# Designing an antibody Fv against a Bacteroidota ABC transporter ATPase

The target, an ABC transporter ATPase from Bacteroidota: MFPTLTGNGRIWIYVANRPLTETESLTIQERLSVFCENWAAHGNQLTAEFVIFHNQLLVLGVDEEVEAASGCSIDQTSAIFRQIDKEMNLDLFNRMNLAFLDEDKVRLVQLPEITQAFRVGIIHPQSTFLDNTIGVLSDLRIRWQVPFEKSWAFKRVKSLESS

The starting Fv, numbered sequentially along each chain: VH: EVQLQESGAELMKPGASVKISCKATGYTLTDDDIEWIKQRPGHSLEWIGEIYPDIGFGYYNEKVKGKVTFTADASSNTAYMQLSSLTSEDSAVYYCARDDDDSDYWGQGTTLTVSS VL: DIELTQSPATLSVTPGDSVSLSCRASQSVDNFLHWYQQKSHESPRLLIKYAKKSVSGIPSRFSGSGSGTDFTLSINSVETEDFGVYFCQQDFGLPYTFGGGTKLDIK

Predicted structure:
Amino acid sequence: MFPTLTGNGRIWIYVANRPLTETESLTIQERLSVFCENWAAHGNQLTAEFVIFHNQLLVLGVDEEVEAASGCSIDQTSAIFRQIDKEMNLDLFNRMNLAFLDEDKVRLVQLPEITQAFRVGIIHPQSTFLDNTIGVLSDLRIRWQVPFEKSWAFKRVKSLESS
Amino acid sequence: EVQLQESGAELMKPGASVKISCKATGYTLTDDDIEWIKQRPGHSLEWIGEIYPDIGFGYYNEKVKGKVTFTADASSNTAYMQLSSLTSEDSAVYYCARDDDDSDYWGQGTTLTVSS
Amino acid sequence: DIELTQSPATLSVTPGDSVSLSCRASQSVDNFLHWYQQKSHESPRLLIKYAKKSVSGIPSRFSGSGSGTDFTLSINSVETEDFGVYFCQQDFGLPYTFGGGTKLDIK
């Protein structure tokens, strides 16, 4: 993911509450393409890319080796994603929506329900967790997809059969 | 010994805001979640939501969305619940609680009275 | 919301009696059903976790049974210290909810 960006790049991950429709996906691709083409800080073009992962996660990356993103340019990322969120009702800013891969489909579990989901078998220790707390490209390349049992989220599962 | 100590009783006017504290002793606040529960006189218990102090996230019952904000301060080992735009319906005892695998721990309760 | 209905609302007993308190969920909560005791002017106290699991420091006269939608708290040989209100609580589905309570009174 992002093969043309350097490892110190900054990453934003947004999880949609549902899969995108074909029209929504095309609209988002168009808007993010225009955003990345015009995104600049201190008068200099930023090197940015985006990915729509499994039609449900929006991932934006920027290379900061030549030009670092500014406070104004970072505010622009929030603005475009909030506009998309408002128009399509995707709940993109809810950090409690945790994403798991189940045979190429995204399964969402809200963090407060993690124990229940684990108990009833919706997720299990080997489930692929998509870590939405990653903010740096080097981290994305090594721990984007991890077994649930190795993730920070696994620590939130309450023991149901304590010794 | 694990203990949750809440702030003292509050008498407030409608429209004001109040912040209730829940100080943890005997464990590190960021090791576990804190739940908040409301009980109006003569009524059952109502779950308000919970905070995950180590990641700073709160989950709120939809019924209190926009009225309640959870925070936590690791340096003081204290969780907080702020209620805004108080009405008489907010008059209740408010508990903080920690769920443990083998037991639970509850604060002593904070009585809030909103009087016009 | 998952509704928990407790019955009876009030139960009057003599110390030494054995009693059963009912909690019925509007939909399955698996075994994510917990029982609490609350005495006048006190915080709730956990008695039974996950429908049937004993809690440390709780007298063995308290036991729980059931799964899915129908749950029972049993108290064998009620003691005078057991009088108060008993609540069931589920944390299977959001928002977490409590039952309306059963008041256990001395006869």

Every structure and change in binding described here is computed, not measured.

## 1. VH Phe57

VH Phe57 rests against target Arg95 and Met96. With tyrosine in its place, how does predicted binding compare with the starting design, our first reference?

It is worse. The variant has no reliably modelled pose, but the added hydroxyl may be unwelcome beside the nonpolar target Met96.

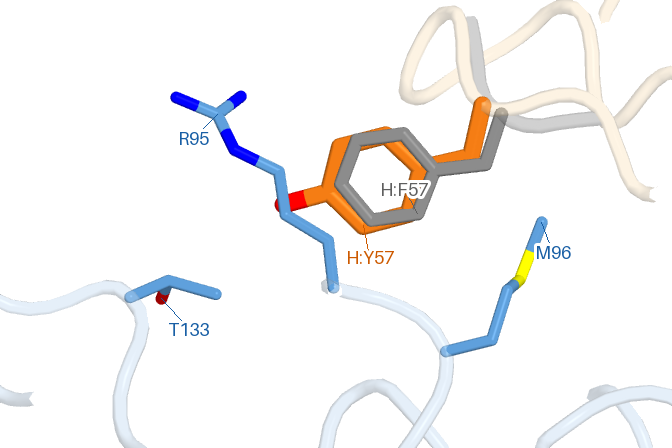
Tyrosine (orange) in place of VH Phe57 (gray), with target Arg95, Met96 and Thr133 (blue). Only one of the repeated predictions is pictured each time, with dashes for its possible hydrogen bonds; a bond that most other predictions lack is treated as absent in the text.

## 2. VH Tyr52 and Phe57

VH Tyr52 touches target Met96, Leu111, Pro112 and Arg156. Is the Fv a worse binder with phenylalanine there, plus tyrosine in place of VH Phe57?

Yes, it is predicted to bind worse, and its placement is uncertain. VH Tyr57 is unfavorable alone, so the phenylalanine cannot be judged separately.

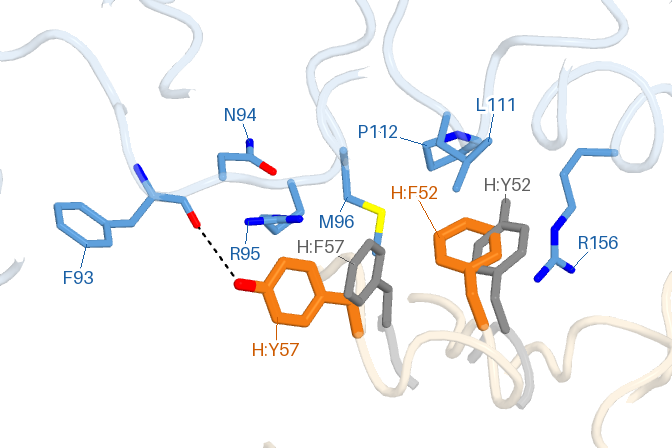
Phenylalanine in place of VH Tyr52 and tyrosine in place of VH Phe57, with target Met96, Leu111, Pro112 and Arg156.

## 3. VH Ile55 and VL Tyr96

VH Ile55 lies against target Trp152, and VL Tyr96 hydrogen-bonds to the backbone of target Pro112. Are aspartate and isoleucine in their respective places likely to harm binding?

No, the pair is predicted to be neutral, and the reference stays. In a different pose, VH Asp55 forms a salt bridge with target Arg143, while VL Ile96 makes no lasting contact. Gains may offset losses.

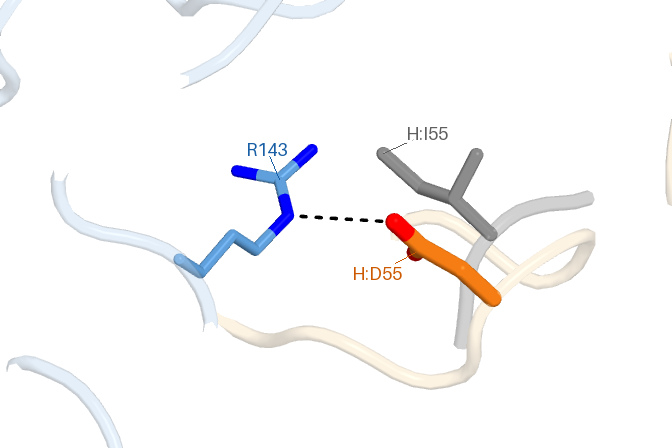
Aspartate in place of VH Ile55, with target Arg143 and the earlier binder overlaid on the variant's pose.

## 4. VH Tyr59, VH Asp99 and VL Phe92

VH Tyr59 touches target Pro112, VH Asp99 makes a backbone hydrogen bond to target Lys158, and VL Phe92 grazes target Gln116 and Val120. Which way does affinity move with arginine, proline and tyrosine in their respective places?

Downward, in the prediction, and no dependable pose emerges. Proline may distort its loop, or arginine may suit this basic site poorly, but neither is tested alone.

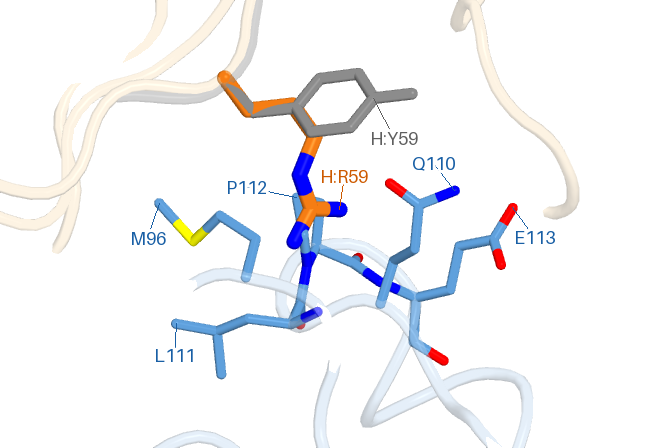
Arginine in place of VH Tyr59, overlaid on the earlier pose, with target Met96, Pro112 and Glu113.

## 5. VL Phe92

With only glycine in place of VL Phe92, which skims target Gln116 and Val120, how does the binder compare with the reference?

It is predicted to bind worse, with no settled pose. Such light contacts hardly explain this; glycine may make the loop too flexible.

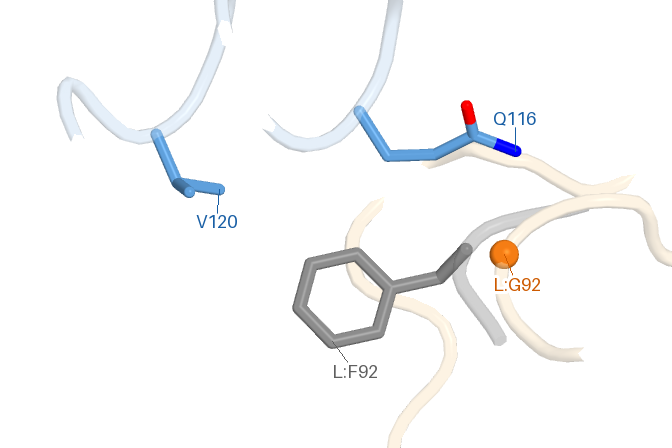
Glycine in place of VL Phe92, with target Gln116 and Val120.

## 6. VL Tyr96

Is the Fv a worse binder with leucine in place of VL Tyr96, which hydrogen-bonds to the backbone of target Pro112?

Yes, computed binding is worse, and the pose is unresolved. Leucine's side chain cannot make that bond. Neither can the isoleucine of variant 3, where the second substitution and different pose may compensate.

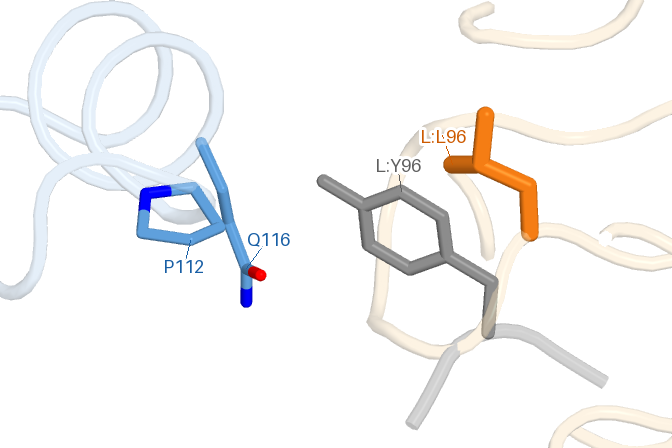
Leucine in place of VL Tyr96, with target Pro112 and Gln116.

## 7. VL Leu94

VL Leu94 sits against target Pro112 and Glu113. Is lysine in its place likely to be harmful?

No, it is predicted to be beneficial, and this variant becomes the reference. VL Lys94 still touches target Pro112, but the pose shifts. VH Asp33 switches its salt bridge from target Lys158 to Arg156, VL Asp30 pairs with target Arg119, and VH Ile55 reaches target Thr133. VH Tyr52 leaves target Pro112, and VH Asp99 loses its backbone bond. The lysine forms no salt bridge itself, so the benefit may come from this rearrangement.

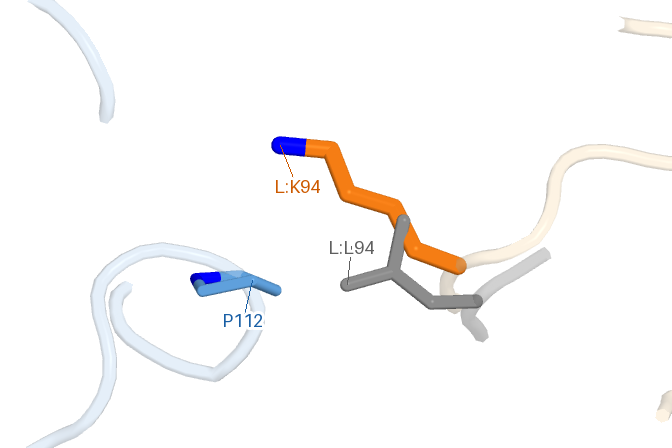
Lysine in place of VL Leu94, with target Pro112 and the earlier binder overlaid on the variant's pose.

## 8. VH Asp99 and VL Asp30

VH Asp99 now forms a salt bridge with target Lys158, as VL Asp30 does with target Arg119. Where does affinity go with asparagine in place of the first and leucine in place of the second?

Predicted affinity falls sharply. VH Asn99 holds no steady contact, VL Leu30 only brushes target Arg119, and VH Ile55 leaves target Thr133. Losing two salt bridges with nothing gained in return is a plausible cause.

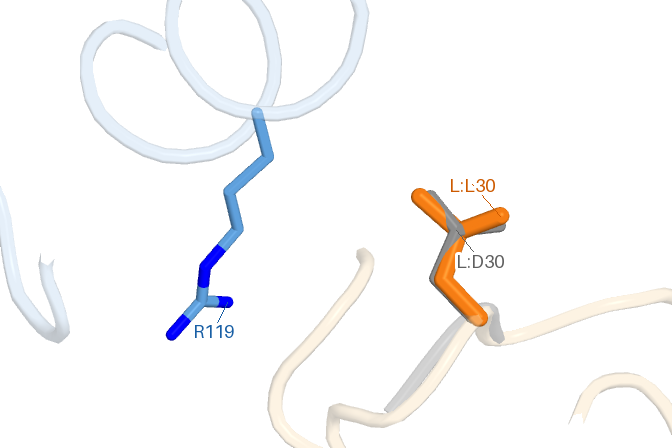
Leucine in place of VL Asp30, with target Arg119 and the earlier binder overlaid on the variant's pose.

## 9. VH Tyr59 and VL Phe92

VH Tyr59 covers target Met96 and Pro112, while VL Phe92 grazes target Gln116 and Arg119. With alanine and leucine in their respective places, how does binding compare with the reference?

It is predicted to be far worse, with no trustworthy pose. Alanine probably leaves the nonpolar patch uncovered, though the leucine may also contribute.

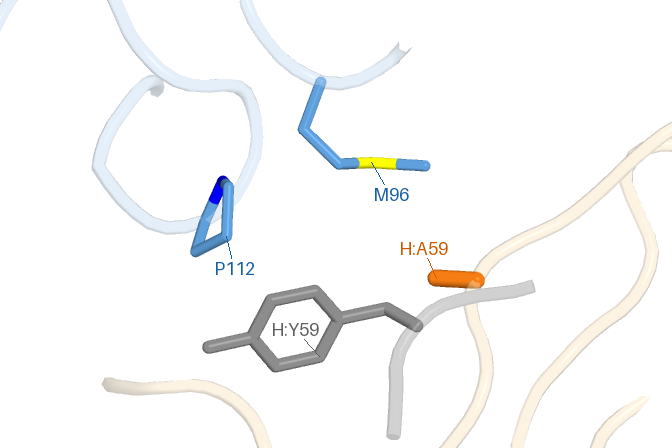
Alanine in place of VH Tyr59, with target Met96 and Pro112.

## 10. VH Tyr52, VL Lys94 and VL Tyr96

VH Tyr52 touches target Met96, Leu111 and Arg156, VL Lys94 touches target Pro112, and VL Tyr96 now hydrogen-bonds to target Lys158. Is binding worse with phenylalanine, leucine and lysine in their respective places?

Yes, modelled binding is worse. VH Phe52 loses target Met96, and VL Lys96 puts a positive charge near target Lys158. VL Leu94 keeps target Pro112 but reverses an earlier improvement. Any of these could outweigh a new contact between VH Phe57 and target Thr133.

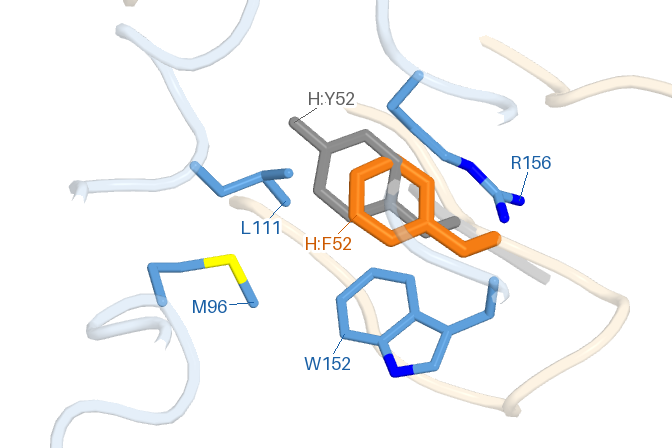
Phenylalanine in place of VH Tyr52, with target Met96, Leu111, Trp152 and Arg156.

## 11. VH Tyr59 and VL Asp91

VH Tyr59 lies on target Met96 and Pro112, and VL Asp91 forms a salt bridge with target Lys158. Are phenylalanine and tryptophan in their respective places likely to be harmful?

Yes, they are predicted to weaken binding. VH Phe59 keeps both contacts, whereas VL Trp91 touches target Lys158 without balancing its charge. The lost salt bridge is the likelier cause.

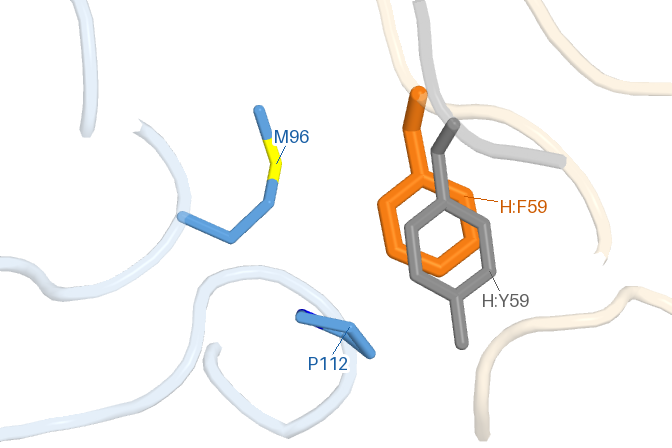
Phenylalanine in place of VH Tyr59, with target Met96 and Pro112.

## 12. VH Phe57, VH Asp99 and VL Phe92

VH Phe57 touches target Arg95, Met96 and Trp152, VH Asp99 pairs with target Lys158, and VL Phe92 skims target Gln116 and Arg119. Which way does affinity move with leucine in place of both VH residues and asparagine in place of VL Phe92?

Upward, by prediction, making this the reference. VH Leu57 keeps target Arg95 and Met96, VH Leu99 makes a backbone hydrogen bond to target Lys158, and VL Asn92 remains peripheral. VH Asp33, Tyr52 and Asp101 gain packing against target Arg156, Pro112 and Lys158, respectively. VH Ile55 loses target Thr133, and VL Phe32 loses target Lys158.

As in variant 8, the salt bridges from VH position 99 and VL position 30 disappear, so neither is essential. The new packing may compensate here, but no single substitution can be credited.

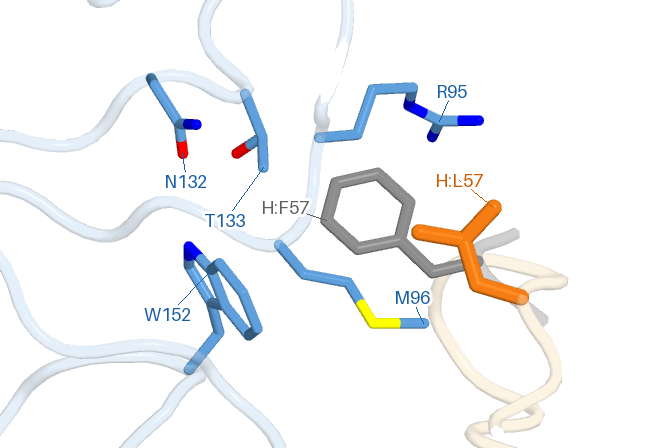
Leucine in place of VH Phe57, with target Arg95, Met96 and Trp152.

## 13. VH Asp32, Glu50 and Tyr52

VH Asp32 forms a salt bridge with target Lys158, VH Glu50 grazes target Pro112, and VH Tyr52 contacts target Met96, Leu111, Pro112 and Arg156. With tyrosine, glutamine and alanine in their respective places, how does the binder compare with the reference?

It is predicted to bind far worse. VH Tyr32 and Gln50 find no stable partner, and VH Ala52 scarcely reaches target Arg156. The pose shifts, breaking backbone hydrogen bonds to target Lys155 and Lys158 while adding some packing elsewhere. The missing ring and salt bridge probably both matter.

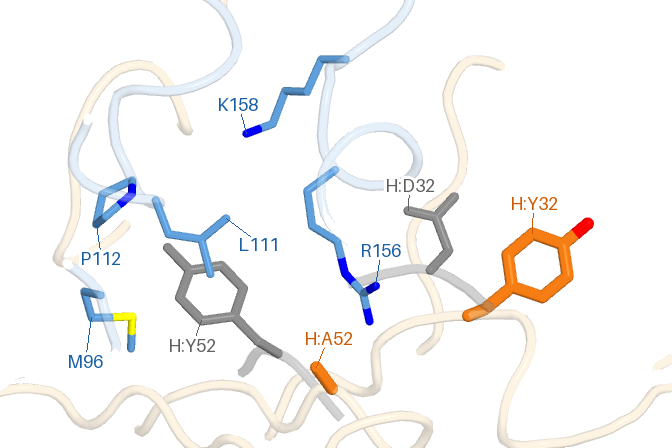
Alanine in place of VH Tyr52 and tyrosine in place of VH Asp32, with target Met96, Leu111, Pro112, Arg156 and Lys158.

## 14. VH Asp101

VH Asp101 touches target Lys158 and hydrogen-bonds to the backbone of target Ser159. Is the Fv a worse binder with asparagine in its place?

No, predicted binding is about the same, and the reference stays. Asparagine keeps both contacts, and VL Tyr50 gains one with target Leu160. Shape and hydrogen bonding seem to matter more here than charge.

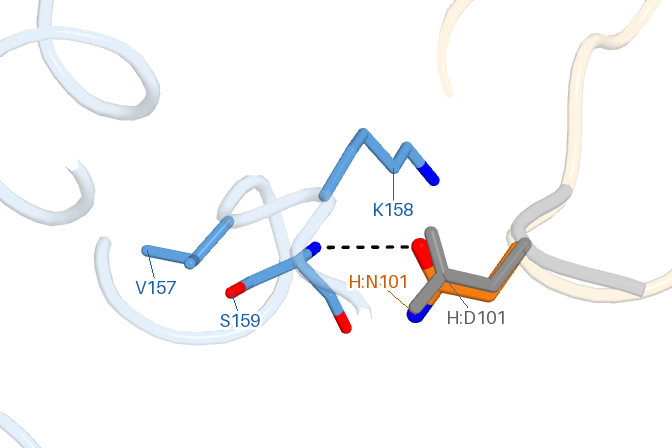
Asparagine in place of VH Asp101, with target Val157, Lys158 and Ser159.

## 15. VH Ile55 and VL Phe32

VH Ile55 touches target Trp152 and makes a backbone hydrogen bond to target Arg95, while VL Phe32 lies against target Arg119. Are leucine and tyrosine in their respective places likely to harm binding?

No, they are predicted to help, and both are kept. Each retains its packing partner, although the bond to target Arg95 goes. VH Asp100 gains a salt bridge with target Lys158 as VH Leu99 loses its bond there. VL Tyr50 meets target Leu160, and VH Tyr52 leaves target Arg156. The benefit may be indirect and cannot be assigned to either substitution.

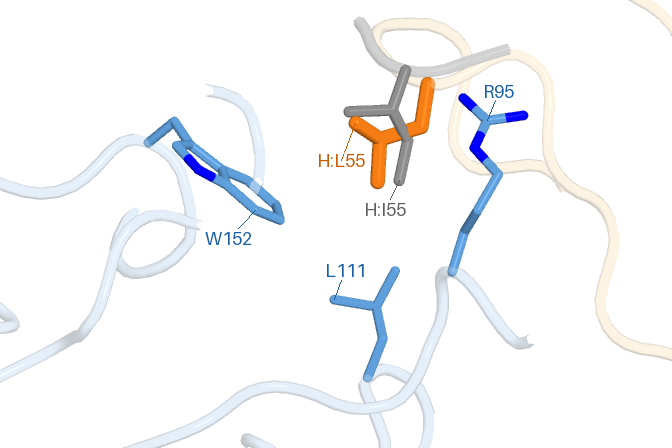
Leucine in place of VH Ile55, with target Arg95, Leu111 and Trp152.

## What the predictions favor

Variant 15 is the best design, predicted to bind far better than the start. It carries VH Leu55, Leu57 and Leu99, with VL Tyr32, Asn92 and Lys94.

Its sequence: VH: EVQLQESGAELMKPGASVKISCKATGYTLTDDDIEWIKQRPGHSLEWIGEIYPDLGLGYYNEKVKGKVTFTADASSNTAYMQLSSLTSEDSAVYYCARLDDDSDYWGQGTTLTVSS VL: DIELTQSPATLSVTPGDSVSLSCRASQSVDNYLHWYQQKSHESPRLLIKYAKKSVSGIPSRFSGSGSGTDFTLSINSVETEDFGVYFCQQDNGKPYTFGGGTKLDIK

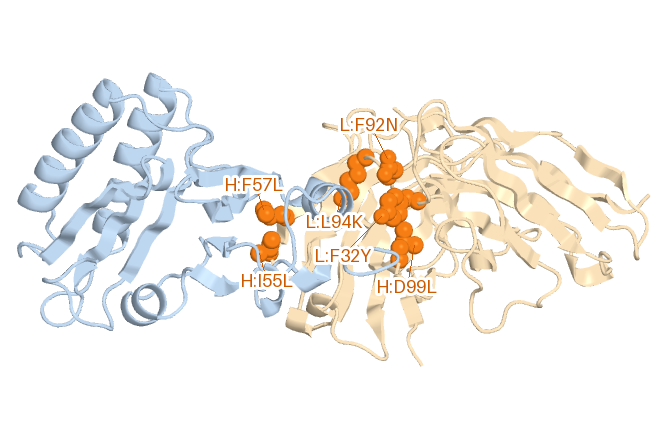
The final complex, with the target pale blue, the binder pale orange and side chains that differ from the start as orange spheres.

The predictions favor a nonpolar patch bordered by acids. Tyrosines at VH 52 and 59 cover target Met96, Leu111 and Pro112, and leucines at VH 55 and 57 extend the packing to target Trp152 and Arg95. Aspartates at VH 32, 33, 54 and 100 pair with the cluster of target Lys155, Arg156 and Lys158, while VL Asp91 and Tyr32 hold target Arg119. Lysine is preferred to leucine at VL 94, where it finally hydrogen-bonds to the backbone of target Pro112. Either aspartate or asparagine serves at VH 101.

They disfavor tyrosine at VH 57, glycine at VL 92 and leucine at VL 96, each tested alone. Combined substitutions also argue, less directly, against shrinking VH Tyr52 or Tyr59 to alanine, placing positive charge near target Lys158, and removing salt bridges without compensating contacts.